Side-chain requirements of a nanobody against a bacterial calpastatin

A helical surface that mixes hydrocarbon with charge poses a difficult problem: a binder must cover the nonpolar groups without stripping water from charges that it cannot pair. The site considered here, on a bacterial protein annotated as calpastatin, was of this kind, with alanines, leucines, a valine and a tyrosine lying among acidic and basic side chains. All structures and binding effects described below were inferred by computation, and none was observed experimentally.

Target sequence: MPEASGDPYDLNRFVEAQDLIYARAAAELAAGCKRSHWMWFVFPQIEGLGKSETAQRYAIRSLDEARAYLDHPLLGVRLKECIGLVNEVEGRSAHEIFGSPDDLKFHSSMTLFAAAAPQEPLFADALRKYFDGRRDPLTLAALSGSGENLLNR

Starting nanobody: QVQLVETGGGLVQAGGSLRLSCAASGNIFSISIMGWFRQAPGKQRELVAAISRLGFTNYADSVKGRFTISRDNTKGSVYLQMNSLKPEDTAVYYCAALLASPDSPGRWYWGRGTQVTVSS

Predicted complex (target, then binder):
């Protein structure tokens, strides 16, 4: 991480959390079956949905933070790779891939990043494939409470 | 286990172009992400560009619009096209690969590096 650029959102928390588990997570997603505990670090949700200390530590606080996450040279590539792997799975539902409640976390995460980067089809494609194109209403409500223009009309 | 060999470095005038190549050998089917890092004298090694197995890319802000990363999964190769080179791009460039498998933690493998020198 360049020292001079700073890290105003402390995105380094995700880099550190992923260093030990990213390779395993990618392999599990490629196999179409999540088996270990990494959901919070790999598919982050908007703040306010989870109550545990871990959920709060790795919550994304705003659309601006989500955009910064996507622009991060490592985290953005990792997120897109993981979604690409999930979108290539054939014949399995989100529930079959992730289990409960991680399928709901995946729905929430895709809703967040689709809102952050609507020009990127990858997130909308995941929503279309696994959730009938529906966005997660809890995520939309949380974004509306943050004063985001896309959600407050 | 993978081994990475970089080629294509050298001396070039400011404004010029270079193309770096990196060939991976060994367990190339386990490679998830490939990338290029650079290290100038007295500086920390920094990520320049990364590319996933599926072709998703990201770049450091300092090189965006000037550098292009690409990848050939069949050959286990990664390339960095560097255009509009500046003296501040002078560094040793390292190819890197992140391996991923169900049974192992992530591990970055590194090449020996290739020198890029941009003269004014």
């Amino acid at each position: 991480m360049p020292e001079a650029s700073g890290d105003p959102y402390d995105l380094n928390r995700f880099v550190e959390a992923q260093d030990l588990i990213y390779a395993r997570a990618a392999a599990e997603l490629a196999a179409g079956c999540k088996r270990s505990h990494w959901m919070w670090f790999v598919f982050p949700q908007i703040e306010g949905l989870g109550k545990s200390e871990t959920a709060q530590r790795y919550a994304i606080r705003s659309l601006d933070e989500a955009r910064a996450y996507l622009d991060h040279p490592l985290l953005g590539v990792r997120l897109k790779e993981c979604i690409g792997l999930v979108n290539e799975v054939e014949g399995r539902s989100a529930h079959e891939i992730f289990g409960s409640p991680d399928d709901l976390k995946f729905h929430s995460s895709m809703t967040l990043f689709a809102a952050a980067a609507p020009q990127e089809p990858l997130f909308a494609d995941a929503l279309r494939k696994y959730f009938d194109g529906r966005r997660d209403p809890l995520t939309l409500a949380a974004l509306s409470g943050s004063g985001e223009n896309l959600l407050n009309r | 286990q993978v081994q990475l060999v970089e080629t294509g470095g050298g001396l070039v005038q400011a404004g010029g172009s270079l193309r770096l190549s990196c060939a991976a050998s060994g367990n190339i089917f386990s490679i998830s992400i490939m990338g290029w890092f650079r290290q100038a004298p007295g500086k920390q090694r920094e990520l320049v560009a990364a590319i996933s197995r599926l072709g998703f890319t990201n770049y450091a802000d300092s090189v965006k619009g000037r550098f292009t990363i690409s990848r050939d999964n069949t050959k286990g190769s990664v390339y960095l096209q560097m255009n509009s080179l500046k003296p501040e791009d002078t560094a040793v460039y390292y190819c890197a690969a992140l391996l991923a498998s169900p049974d192992s933690p992530g591990r970055w493998y590194w090449g020996r590096g290739t020198q890029v020198t941009v003269s004014s």

Residues were numbered sequentially along each chain, without an antibody numbering scheme. Initially, the nanobody's CDR2 lay around target Glu81, its CDR1 met target Tyr22 and Val77, and its CDR3 reached target Ala23 and Ala27. Each candidate carried one change to the nanobody and was compared with the parent, the best design up to that point.

(1) Pro102→Tyr altered a CDR3 residue that rested against target Ala27. Predicted affinity fell, and the parent was kept. No reliable pose emerged, so the cause was uncertain, although a large aromatic ring may have been hard to accommodate here.

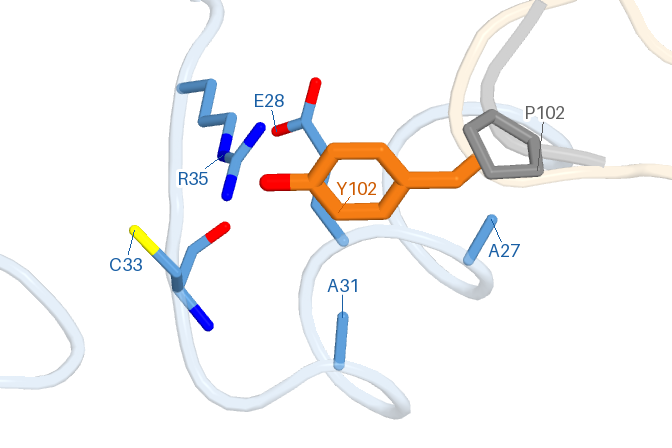
Pro102→Tyr, laid onto the parent's pose near target Ala27, Glu28 and Arg35, with the old side chain gray, the new one orange and target residues blue. These views use one predicted model apiece and draw its polar contacts as dashes; some don't hold up in repeat predictions, and the text doesn't count them.

(2) In CDR2, Leu54→Ile changed a residue that contacted target Gly84, Leu85 and Glu88 and hydrogen-bonded through its backbone to Glu81. The change was predicted to destabilize the complex greatly and was discarded. The candidate could not be placed with confidence; branching nearer the backbone may have disturbed the turn.

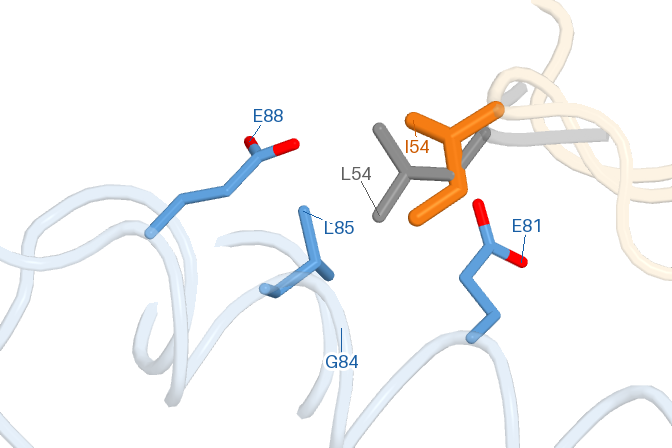
Leu54→Ile beside target Glu81, Gly84, Leu85 and Glu88.

(3) Leu99→Val shortened a CDR3 side chain that only grazed target Ala23. It was predicted to be neutral, and leucine stayed. Valine made no consistent target contact, suggesting that the interface had little use for leucine's extra length.

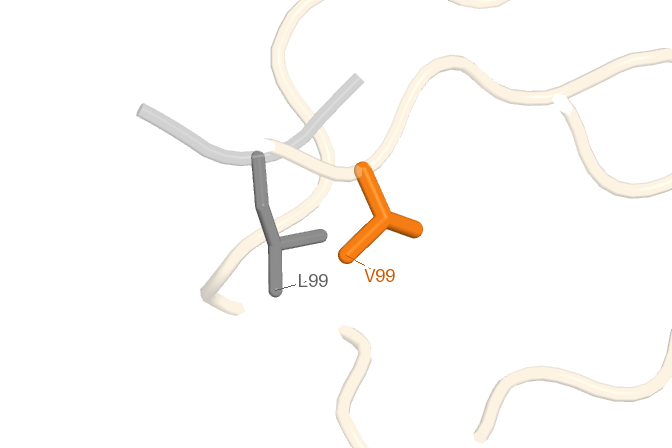
Leu99→Val, with no target residue near enough to be drawn.

(4) Ile33→Asp put a carboxylate in CDR1, where isoleucine lay against target Tyr22 and Val77. A large predicted loss left the parent in place. No dependable pose was obtained, but burying an acid against these nonpolar groups, close to target Glu81, would plausibly be costly.

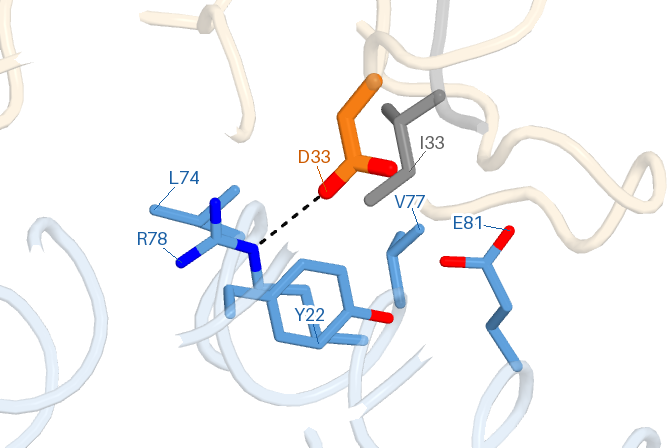
Ile33→Asp among target Tyr22, Leu74, Val77, Arg78 and Glu81.

(5) Leu98→Glu introduced an acid in CDR3, replacing a side chain that contacted target Tyr22. Predicted affinity rose sharply, and this candidate became the parent. Glutamate formed a salt bridge with target Arg78. The gain probably came from pairing a charge to which leucine had offered no partner.

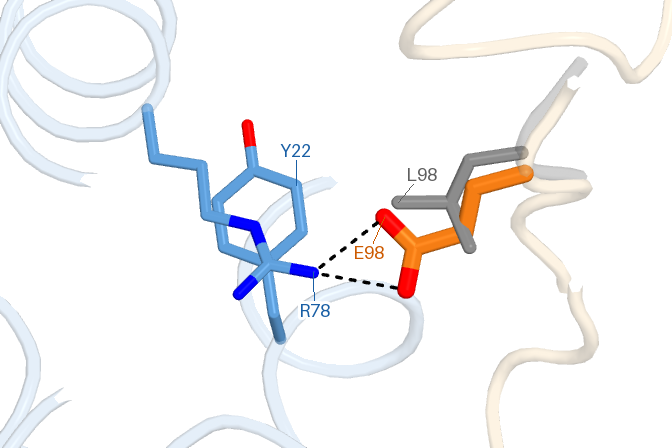
Leu98→Glu beside target Tyr22 and Arg78.

(6) Phe56→Tyr added a hydroxyl to a CDR2 ring lying against target Lys80, Glu81 and Leu122. The candidate was predicted to bind more weakly and was set aside. Tyrosine retained those contacts and reached target Gly84, but the pose moved, separating binder Leu54 from Gly84 and binder Pro102 from target Ala27. Despite new CDR3 contacts, accommodating the hydroxyl seemed to worsen the overall fit.

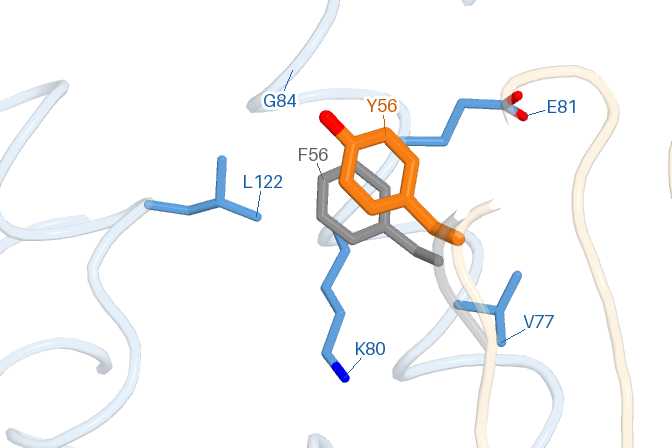
Phe56→Tyr near target Lys80, Glu81, Gly84 and Leu122.

(7) Ser52→Tyr enlarged a small CDR2 residue that hydrogen-bonded to target Glu81. The change was predicted to be deleterious and was not retained. The ring touched target Tyr22, Val77, Arg78 and Glu81, and the hydrogen bond switched to Arg78. However, the nanobody shifted, and its framework Leu47 left target Pro73 and Leu74. The added bulk probably made local contacts at the expense of those farther away.

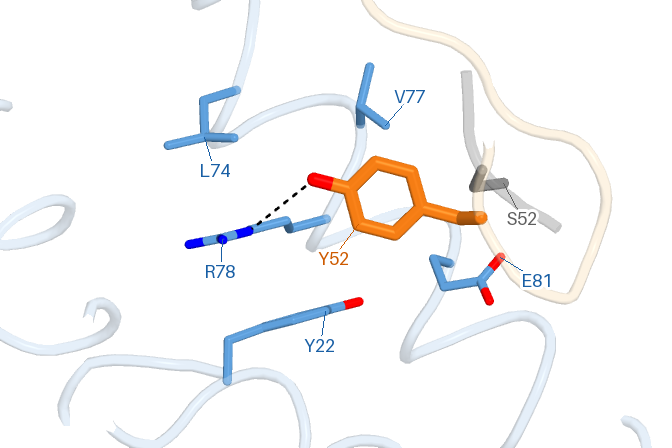
Ser52→Tyr among target Tyr22, Val77, Arg78 and Glu81.

(8) Ala100→Met lengthened a CDR3 side chain that sat against target Ala23. It was predicted to stabilize the complex and joined Glu98 in the new parent. Methionine reached target Ala26, Ala27 and Leu85, while binder Leu54 gave up its Leu85 contact and binder Ser32 gained a hydrogen bond to target Tyr22. The flexible, nonpolar chain likely filled space between the helices that alanine had left open.

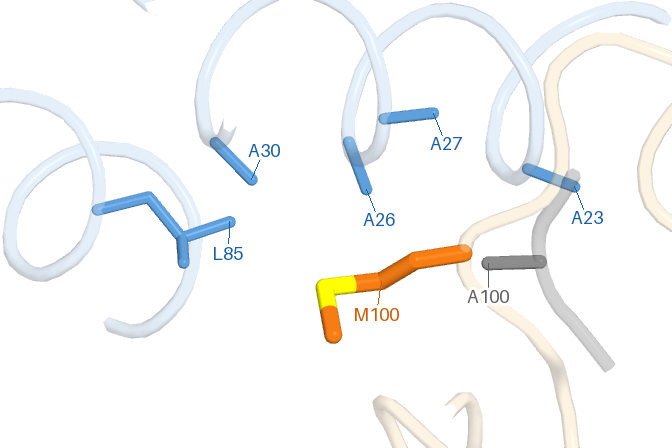
Ala100→Met near target Ala23, Ala26, Ala27 and Leu85.

(9) Gly106→Pro constrained CDR3 at a point that lightly brushed target Asp19, Tyr22 and Ala23. Predicted affinity fell steeply, so glycine remained. Proline contacted Asp19, but the pose altered and binder Ser32 and Ile33 both lost Tyr22. The loop may have needed a backbone conformation that proline could not adopt.

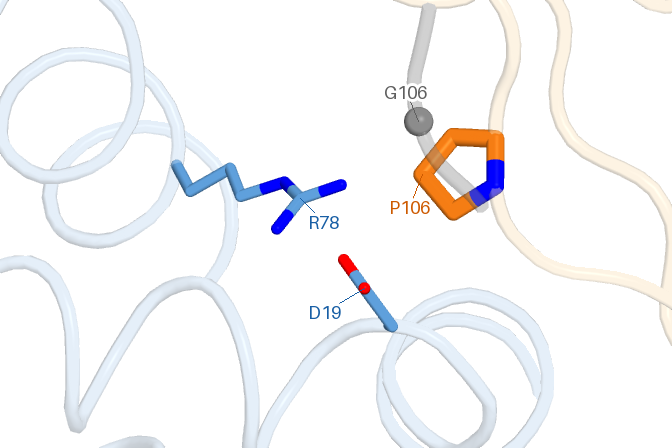
Gly106→Pro near target Asp19 and Arg78, with the parent laid onto the new pose.

(10) Pro102→Leu replaced the CDR3 ring resting on target Ala27 with an open aliphatic chain. Predicted affinity was essentially unchanged, and the parent stood. Leucine kept the Ala27 contact and added a backbone hydrogen bond to target Arg24. Proline thus appeared dispensable, and the earlier predicted loss with tyrosine may have reflected size or shape.

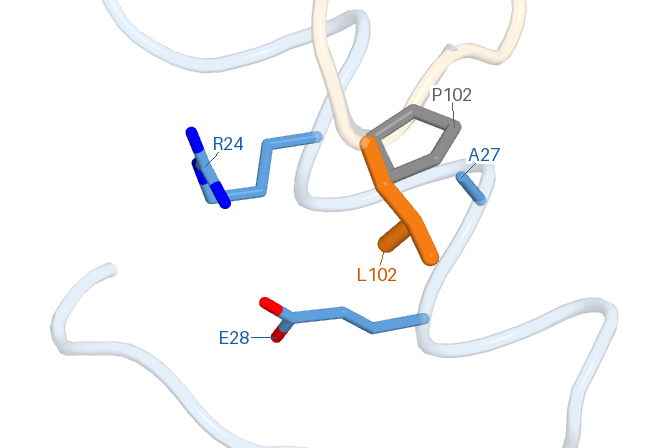
Pro102→Leu beside target Arg24, Ala27 and Glu28.

(11) Glu98→Arg reversed the charge of a CDR3 residue that paired with target Arg78, touched Tyr22 and lay close to the acidic Asp19. The candidate was predicted to bind far more weakly and was dropped. Arginine bridged to Asp19 and touched target Leu74, but brought its positive charge near Arg78; the pose moved and CDR1 lost target Tyr22. Of the neighbouring charges, Arg78 seemed the more important to satisfy.

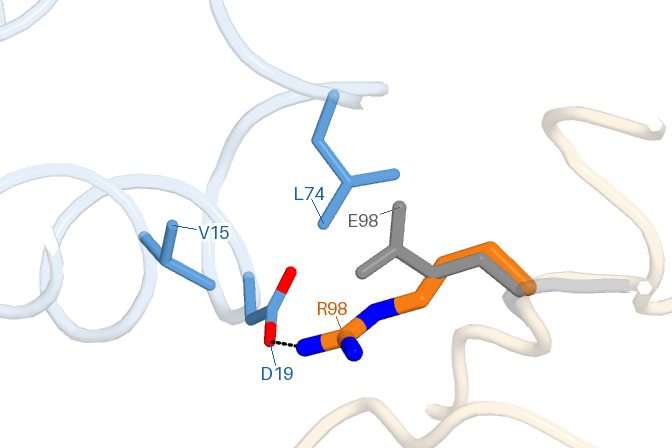
Glu98→Arg near target Val15, Asp19 and Leu74, with the parent laid onto the new pose.

(12) Phe56→Leu removed the CDR2 ring that now contacted target Lys80 and Leu122. There was no clear predicted gain or loss, and phenylalanine was kept. Leucine touched only Lys80. Binder Ser52 and Leu54 lost their hydrogen bonds to target Glu81, but binder Ser32 formed one, and the backbone of binder Thr57 bonded to Lys80. These exchanges may have offset one another.

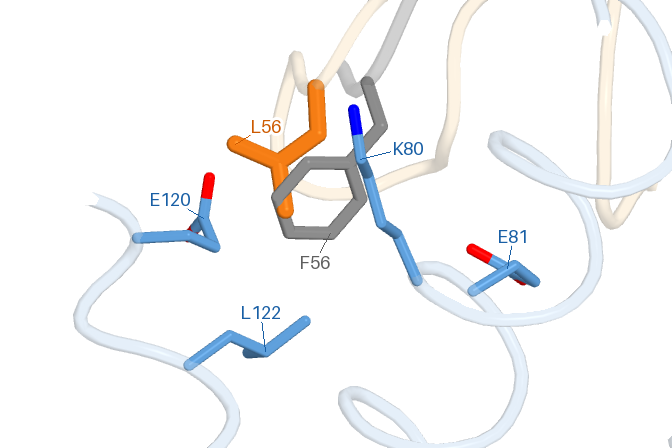
Phe56→Leu near target Lys80, Glu81 and Leu122.

(13) Tyr59→Gly deleted a CDR2 side chain at a position in marginal contact with target Asp71 and Pro73. The change was predicted to be neutral and was not carried forward. Glycine still skimmed Pro73, and the ring had apparently contributed little to the interface.

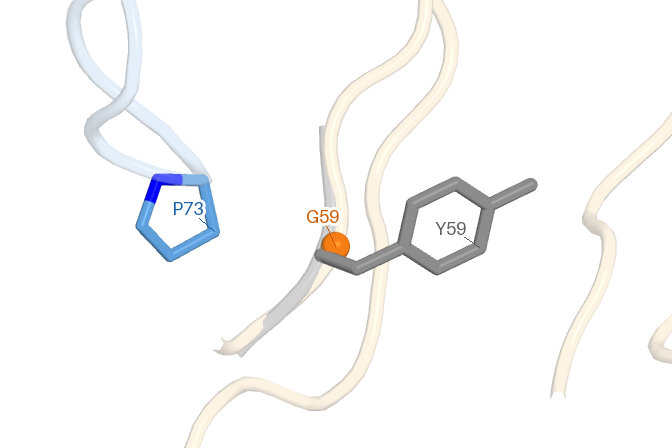
Tyr59→Gly beside target Pro73.

(14) Ile33→Leu moved the branch point of a CDR1 side chain that by now touched target Tyr22, Val77, Arg78 and Glu81. A predicted loss followed, and isoleucine stayed. Leucine held only Tyr22 and Arg78, while binder Ser32 lost Tyr22 and binder Ala50 lost Val77. Together with the aspartate result, this suggested a need for both nonpolar character and isoleucine's shape.

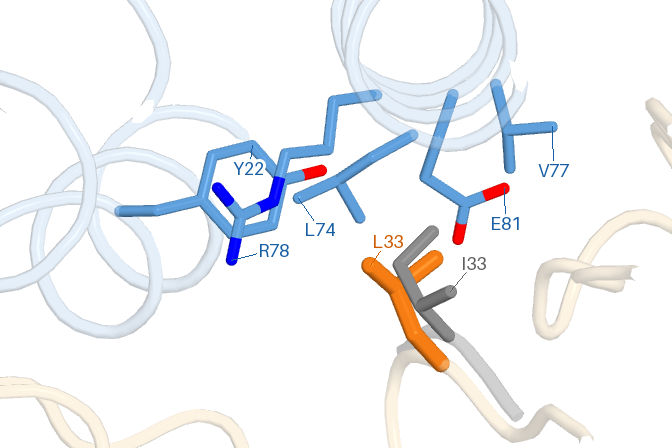
Ile33→Leu among target Tyr22, Val77, Arg78 and Glu81.

(15) Leu99→Asp placed a charge at a CDR3 position that only skirted target Tyr22 and Ala23. It was predicted to be strongly deleterious, leaving the parent unchanged. Aspartate still grazed Ala23, and binder Ser32 and Ile33 lost Tyr22. Its own contacts did not explain the result; since valine had been tolerated, a nonpolar residue here may have supported the nanobody's loops.

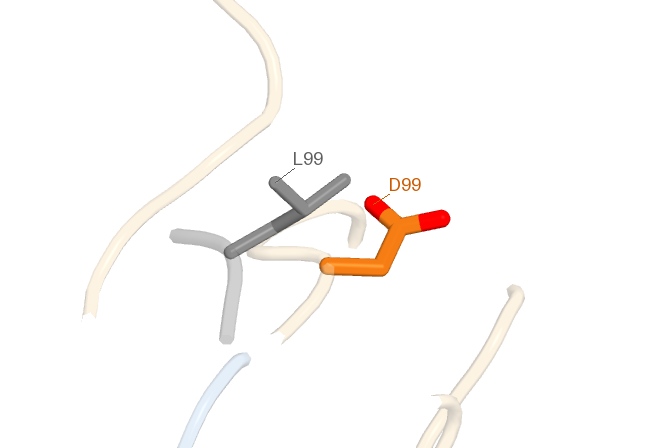
Leu99→Asp, with no target residue within drawing range.

(16) Ser101→Asp changed a CDR3 residue whose backbone hydrogen-bonded to the backbone of target Ala23 and Arg24. Predicted affinity held steady, and serine was retained. Aspartate preserved the Ala23 bond, while binder Ser104 took up backbone bonding to Arg24. Because these were main-chain interactions, the side chain probably mattered little.

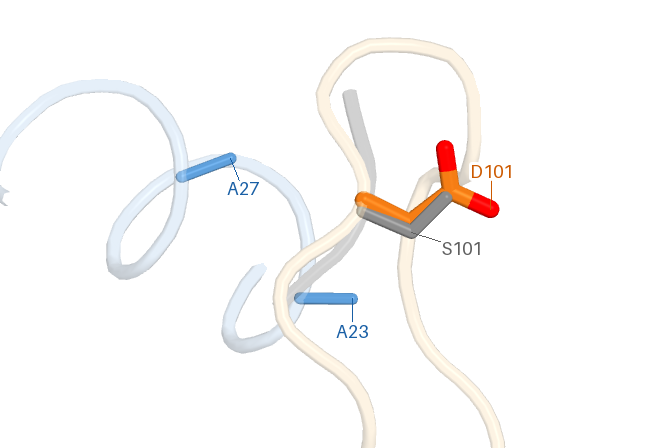
Ser101→Asp near target Ala23 and Ala27.

(17) Arg53→Asn removed a CDR2 charge that in this parent formed salt bridges with target Glu81 and Glu88. The change was predicted to destabilize the complex and was rejected. Asparagine offered only a backbone hydrogen bond to Glu81, and binder Ser32 lost target Tyr22. A short, uncharged amide presumably could not replace arginine's pairing with the acids.

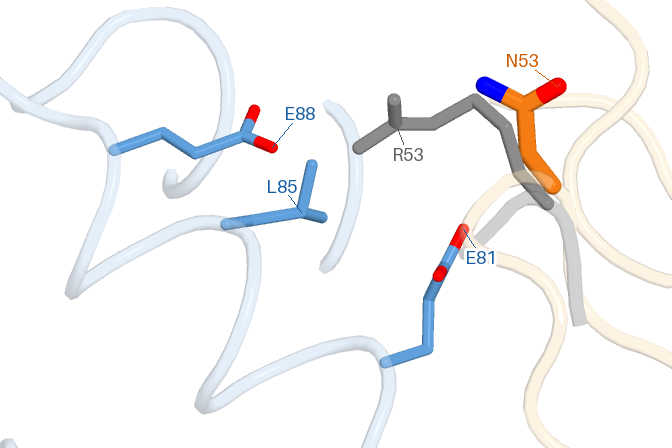
Arg53→Asn near target Glu81, Leu85 and Glu88.

The best design overall was candidate 8, carrying Leu98→Glu and Ala100→Met. It was predicted to bind far more tightly than the starting nanobody, and its interface was modelled with confidence.

Final nanobody: QVQLVETGGGLVQAGGSLRLSCAASGNIFSISIMGWFRQAPGKQRELVAAISRLGFTNYADSVKGRFTISRDNTKGSVYLQMNSLKPEDTAVYYCAAELMSPDSPGRWYWGRGTQVTVSS

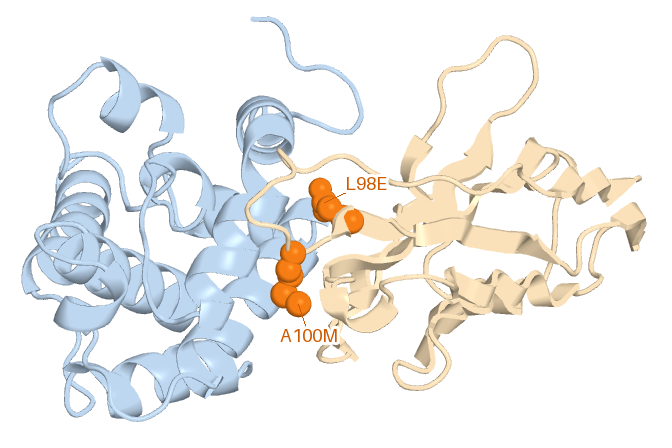
The final complex, with the target pale blue, the nanobody pale orange and the side chains of Leu98→Glu and Ala100→Met as orange spheres.

For this target, the predictions favored charges with specific partners: glutamate at binder position 98 facing target Arg78, and arginine at binder position 53 facing target Glu81 and Glu88. They also favored fitted nonpolar side chains in the binder, with isoleucine at 33 against target Tyr22 and Val77, leucine at 54 against target Gly84, and methionine at 100 reaching target Ala26, Ala27 and Leu85. Binder Ser52, small and polar, suited target Glu81. Binder Leu47 and Asn58 held the region around target Pro73, although neither was varied.

Within the binder, the predictions tolerated glycine at 59, aspartate at 101, valine at 99 and leucine at 56 or 102. They disfavored aspartate at 33 or 99, arginine at 98, loss of the charge at 53, tyrosine at 52, 56 or 102, proline at 106, and even the exchange of leucine and isoleucine at 33 or 54. New contacts generally brought no predicted gain when they displaced the nanobody or loosened CDR1 from target Tyr22.